# Side-chain swaps in a minibinder against a bacterial protein

The target is a bacterial putative restriction endonuclease domain-containing protein.

Target sequence: MSLQARPHVTAQEYLAWERRQETRHEYVDGEIYAMTGASREHNLVCGNTFAALHAQLRATPCEVYNNDMRVKVSETGIYTYPDIVIACADPQFEDAEVDTLLNPTLIIEVLSDSTEHYDRGTKFQHYRTLASLQDYLLVAQTESRVEHYVREAGSRWLLTEYRGLDDKLELVSVGCRLLLREMYERVPL

Starting binder sequence: DPERLGLAALEFLDRYREDKSADGQRIADLGELVFVLYLRGTDPAAFERLVEETFGLVAEVERRQ

Every structure and every verdict on binding here comes from computation rather than from experiment.

1. In this model, L7F and F35K together appear to leave the binder far worse at binding the target than the starting design. In that design, binder Leu7 on helix 1 rests against target Trp17, while binder Phe35 on helix 2 sits against target Val9, Trp17 and Ile32. The variant has no reliable pose, so its contacts are unknown. A charged lysine probably suits this hydrophobic patch poorly, and phenylalanine may crowd position 7, but the two effects cannot be separated. The starting design remains the current lead.

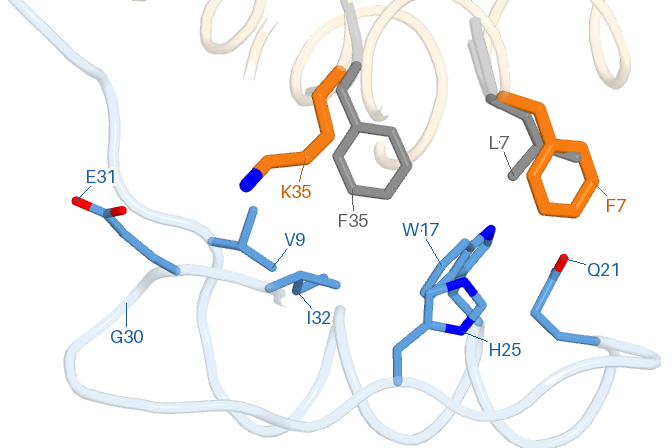
F35K and L7F laid onto the earlier design's pose, with old side chains in gray, new ones in orange and target residues, including Val9, Trp17 and Ile32, in blue. Throughout, dashed lines are the polar contacts of just the one model drawn; a bond that most other predictions lack is treated as absent in the text.

2. Benchmarked against the current lead, the L7Y variant ranks lower for predicted binding. The swap replaces the binder leucine beside target Trp17 with a larger, stiffer aromatic side chain, and the model can no longer place the binder with confidence. A ring next to a tryptophan can look attractive, but stacking needs both room and a suitable angle, which this position may lack. Leu7 stays.

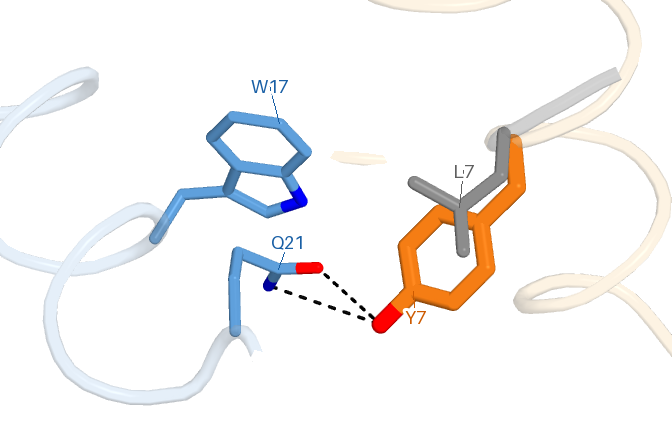
L7Y beside target Trp17 and Gln21.

3. L10F with R17N is predicted to make a much looser binder than the current lead. Both positions lie on helix 1. Binder Leu10 contacts target Trp17 and Ile32. Binder Arg17 forms a salt bridge with target Glu31, hydrogen bonds to the backbone of target Ile32 and lies against target Tyr33. No dependable pose emerges for the variant. Asparagine lacks arginine's charge and reach, and phenylalanine may be too bulky at position 10, so either swap could be responsible. Neither is kept.

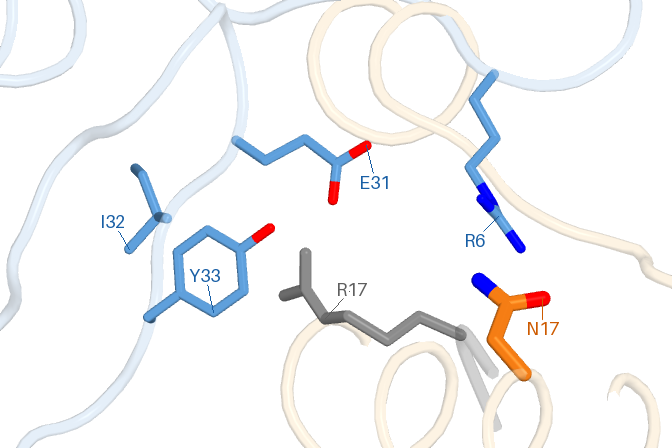
R17N laid onto the earlier design's pose, with target Arg6, Glu31, Ile32 and Tyr33.

4. Under L10N and A28E, predicted binding is severely impaired relative to the current lead. The first swap puts a polar amide where binder Leu10 meets target Trp17 and Ile32. The second adds an acid on helix 2, where binder Ala28 only grazes target Arg6. The variant's placement is too uncertain to read contacts from. Burying an amide without hydrogen-bond partners is costly, which makes L10N a plausible cause, although A28E may contribute. Both are dropped.

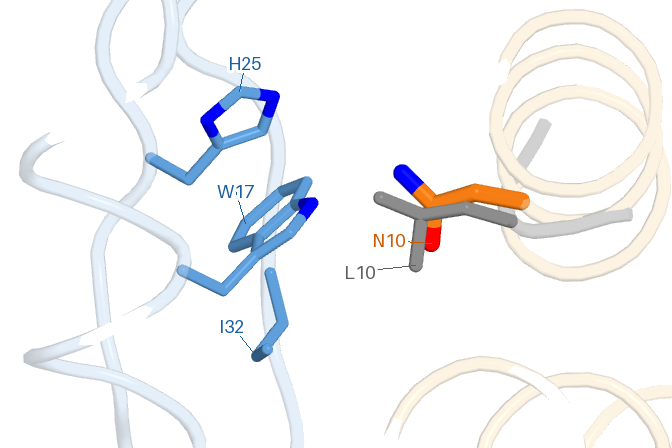
L10N laid onto the earlier design's pose, near target Trp17, His25 and Ile32.

5. With D14N and E32R, the design ranks far above the current lead as a predicted binder. On helix 2, binder Glu32 lies against target Arg6 and Pro7, whereas the new Arg32 forms a salt bridge with target Glu31, despite sitting near the like charge of target Arg6. On helix 1, binder Asp14 just brushes target Tyr33, and Asn14 makes similarly faint contact with target Ile32, Tyr33 and Ala34. The salt bridge is the most visible explanation, but removing an acid near the strand that carries Glu31 could also help. Both swaps carry forward in the new current lead.

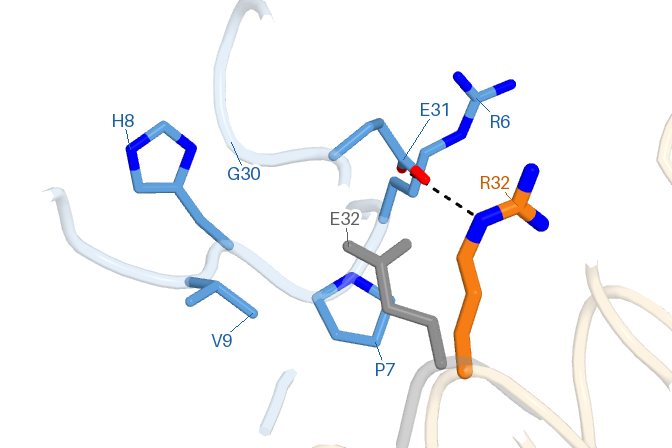
E32R with surrounding target residues, including Arg6, Pro7 and Glu31.

6. Against the current lead, the variant carrying R17Y and L37K loses on predicted affinity. Binder Tyr17 still lies against target Tyr33, but it gives up arginine's salt bridge to target Glu31 and hydrogen bond to the backbone of target Ile32. Binder Asn14 gains hydrogen bonds to the target backbone at Ile32 and Ala34, apparently too little to compensate. Position 37 on helix 2 makes no lasting target contact as leucine or lysine. The lost arginine contacts are therefore the likelier cause, though an indirect effect of Lys37 remains possible. Neither swap is kept.

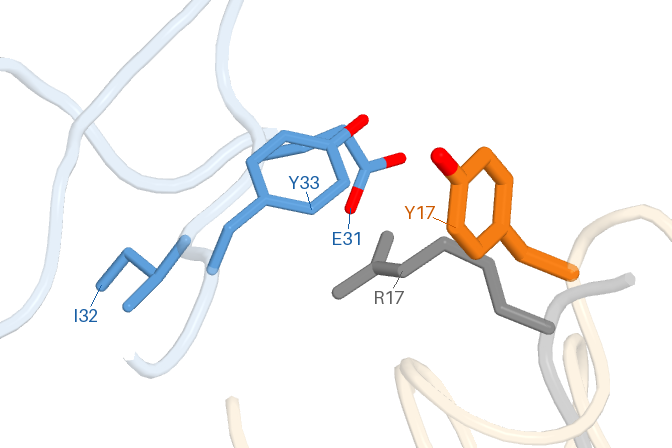
R17Y alongside target Glu31, Ile32 and Tyr33.

7. In this model, L39V appears to leave the binder no better or worse at binding than the current lead. Binder Leu39 on helix 2 touches target Val9 and Trp17, and the shorter valine reaches the same partners. This part of the hydrophobic patch seems to accept either branched side chain. The current lead keeps Leu39.

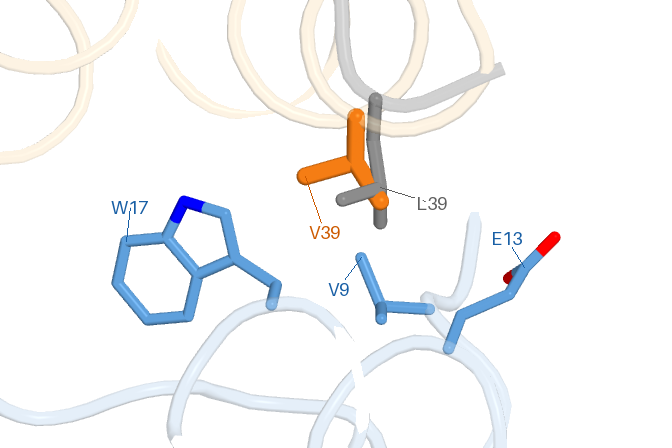
L39V with target Val9, Glu13 and Trp17.

8. Benchmarked against the current lead, the L37F variant ranks about equally for predicted binding. Neither leucine nor phenylalanine at this helix 2 position stays in contact with the target. Extra hydrophobic surface generally helps binding when it is buried against a partner, and here it seems to find none. Leu37 stays.

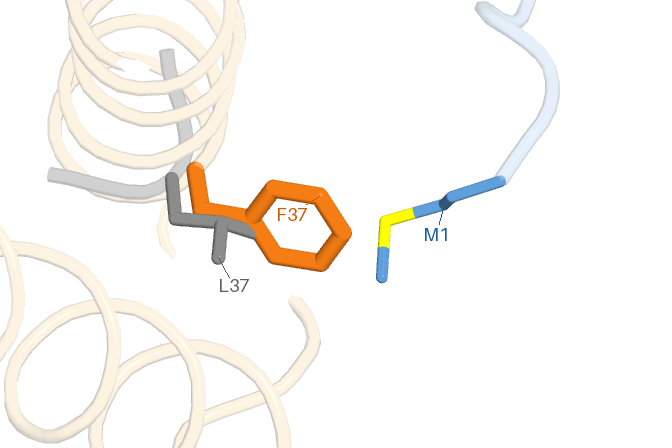
L37F shown with target Met1.

9. L10W is expected to make the design a far looser binder than the current lead. Binder Leu10 contacts target Trp17 and Ile32. The tryptophan instead lies against target His25, Ile32, Tyr33 and Ala34 and hydrogen bonds to the Ile32 backbone. Locally that looks like a gain, but target Trp17 loses its contacts with binder positions 7, 10 and 38, including a hydrogen bond with Tyr38. The large ring probably shifts the binder away from Trp17, which is why a swap must be judged across the whole interface. It is not kept.

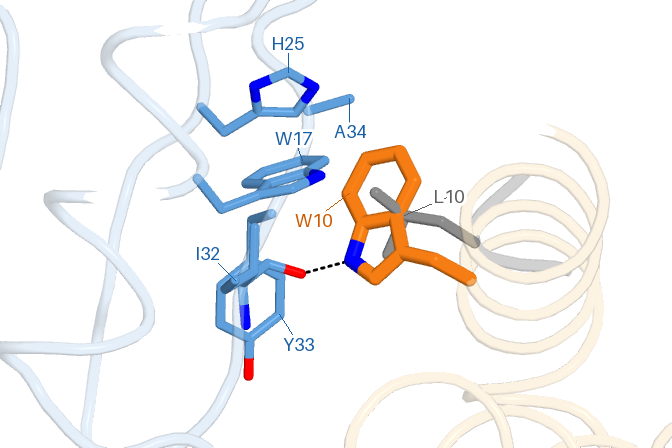
L10W among target Trp17, His25, Ile32, Tyr33 and Ala34.

10. Under L10Q and R17L, modelled binding is greatly impaired compared with the current lead. Glutamine brings a polar group to the binder site facing target Trp17 and Ile32, while leucine cannot reproduce the bonds from binder Arg17 to target Glu31 and the Ile32 backbone. Each side chain thus seems mismatched to its surroundings, but the model settles on no trustworthy pose, and their shares of the loss are unknown. Both swaps are discarded.

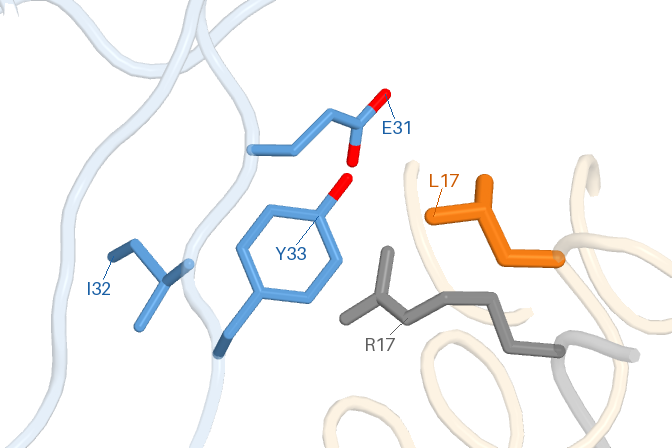
R17L next to target Glu31, Ile32 and Tyr33.

11. With L10V and L33Y, the design is predicted to rank above the current lead as a binder. Binder Val10 keeps leucine's contact with target Trp17 but no longer reaches target Ile32. On helix 2, binder Tyr33 rests on target Pro7, as Leu33 does, and adds a hydrogen bond to the backbone of target Ala5. Elsewhere, binder Asn14 settles against target Tyr33 and bonds to the backbone of target Ala34, while binder Tyr38 moves its hydrogen bond from target Trp17 to target Arg20. This comparison alone cannot say which swap matters. Both enter the new current lead.

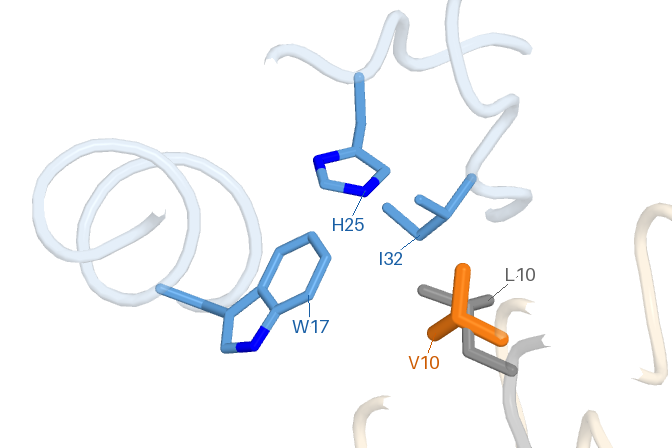
L10V with target Trp17, His25 and Ile32.

12. Against the current lead, the V10L variant roughly ties on predicted affinity. Restoring leucine recovers the contact with target Ile32 and returns the hydrogen bond of binder Tyr38 from target Arg20 to target Trp17. In exchange, binder Asn14 loses its hold on target Tyr33 and Ala34. The two arrangements seem about equivalent, which points to L33Y as the likelier source of the gain in design 11. The current lead keeps Val10.

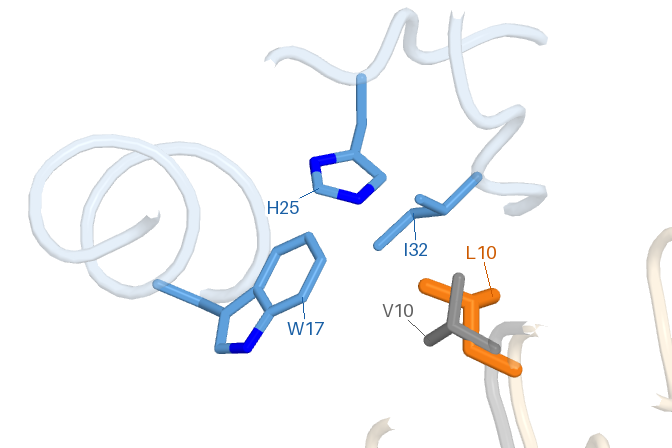
V10L facing target Trp17, His25 and Ile32.

13. In this model, R17P and Y33I appear to leave the binder much worse at binding than the current lead. Proline removes the binder side chain that engages target Glu31, Ile32 and Tyr33, and it tends to disrupt helices because it has no backbone amide hydrogen. Isoleucine lacks the hydroxyl available to binder Tyr33 for bonding to the backbone of target Ala5. Damage at position 17 is a reasonable suspicion, but there is no reliable pose to check, and Y33I may add to the loss. Neither swap is retained.

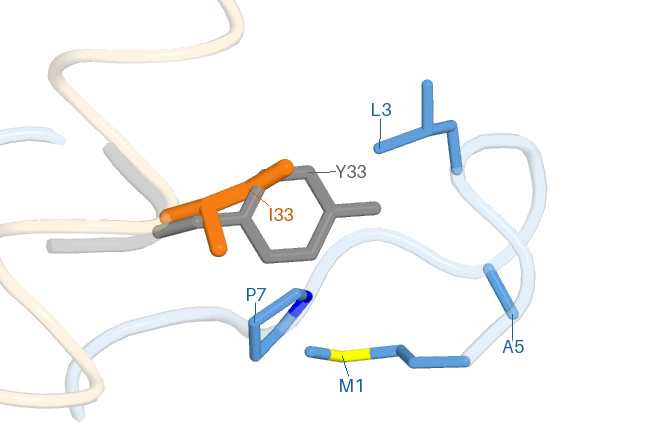
Y33I with target Met1, Leu3, Ala5 and Pro7.

14. Benchmarked against the current lead, the variant with V10L and Y33E ranks about equally for computed binding. Binder Leu10 again touches target Trp17 and Ile32, and binder Asn14 and Tyr38 shift as in design 12. Binder Glu33 keeps the contact with target Pro7 but loses the hydrogen bond to target Ala5, so that bond seems dispensable. Position 33 may favor a side chain that lies along the proline and ends in a polar group, though the contacts do not explain why leucine would do less well. Val10 and Tyr33 stay in the binder.

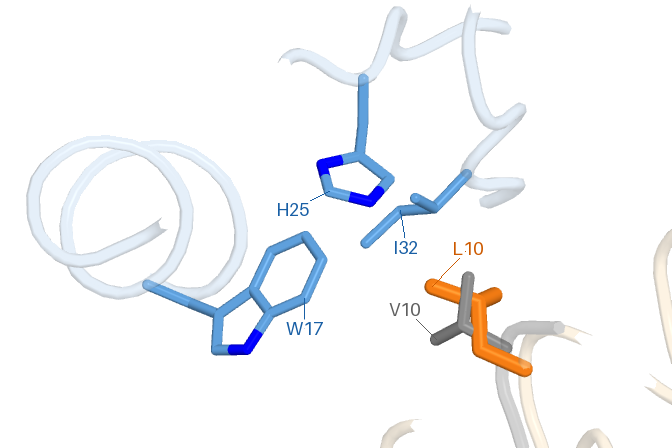
V10L beside target Trp17, His25 and Ile32.

15. L7N is predicted to make the design a tighter binder than the current lead. In that lead, binder Leu7 only skims target Trp17 and Gln21, whereas Asn7 hydrogen bonds to both. Binder Glu3, a turn earlier on helix 1, also gains a salt bridge with target Arg20. A compact amide seems to use this edge of the hydrophobic patch better than a loosely fitting leucine. Size probably matters too, since tyrosine can also hydrogen bond yet ranks lower in design 2, albeit in an earlier sequence. The swap is kept.

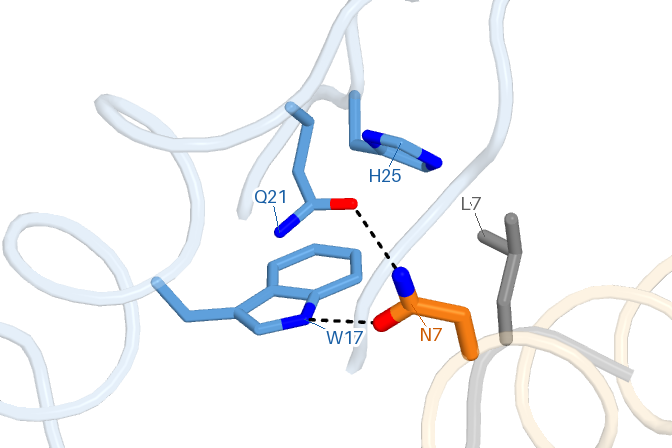
L7N with target Trp17, Gln21 and His25.

The best design overall is design 15, which carries L7N, L10V, D14N, E32R and L33Y. It ranks far above the starting design for predicted binding, and its interface is modelled with confidence.

Final binder sequence: DPERLGNAAVEFLNRYREDKSADGQRIADLGRYVFVLYLRGTDPAAFERLVEETFGLVAEVERRQ

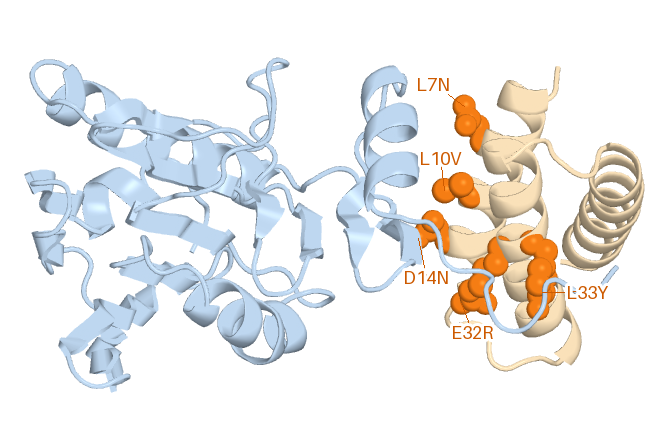
The whole final complex, with the target in pale blue, the binder in pale orange and the side chains that differ from the start as orange spheres.

The predictions favor a binder that covers the target's hydrophobic patch of Val9, Trp17 and Ile32 with well-fitted nonpolar side chains. Binder Phe35 spans the patch, supported by positions 10 and 39, where leucine and valine serve about equally. Nearby, binder Val36 and Tyr33 cover target Pro7, with the tyrosine also touching target Leu3. Its hydrogen bond to target Ala5 is absent from the final model, and glutamate appears to be an acceptable alternative at position 33.

Around this core, the predictions favor polar side chains with specific partners. Binder Arg17 and Arg32 both pair with target Glu31, while Arg17 and Asn14 hydrogen bond to the backbone of the same target strand. A small amide at binder position 7 engages target Trp17 and Gln21. Binder Glu3 and Tyr38 meet target Arg20, and binder Arg40 meets target Glu13 and the His8 backbone, although no swap tests these three binder positions.

The predictions argue against large aromatic rings at binder positions 7 and 10. They also suggest avoiding polar residues at position 10, lysine at 35 and replacement of Arg17, though that evidence comes only from paired swaps. Added bulk at position 37, which makes no lasting contact with the target, brings no predicted benefit.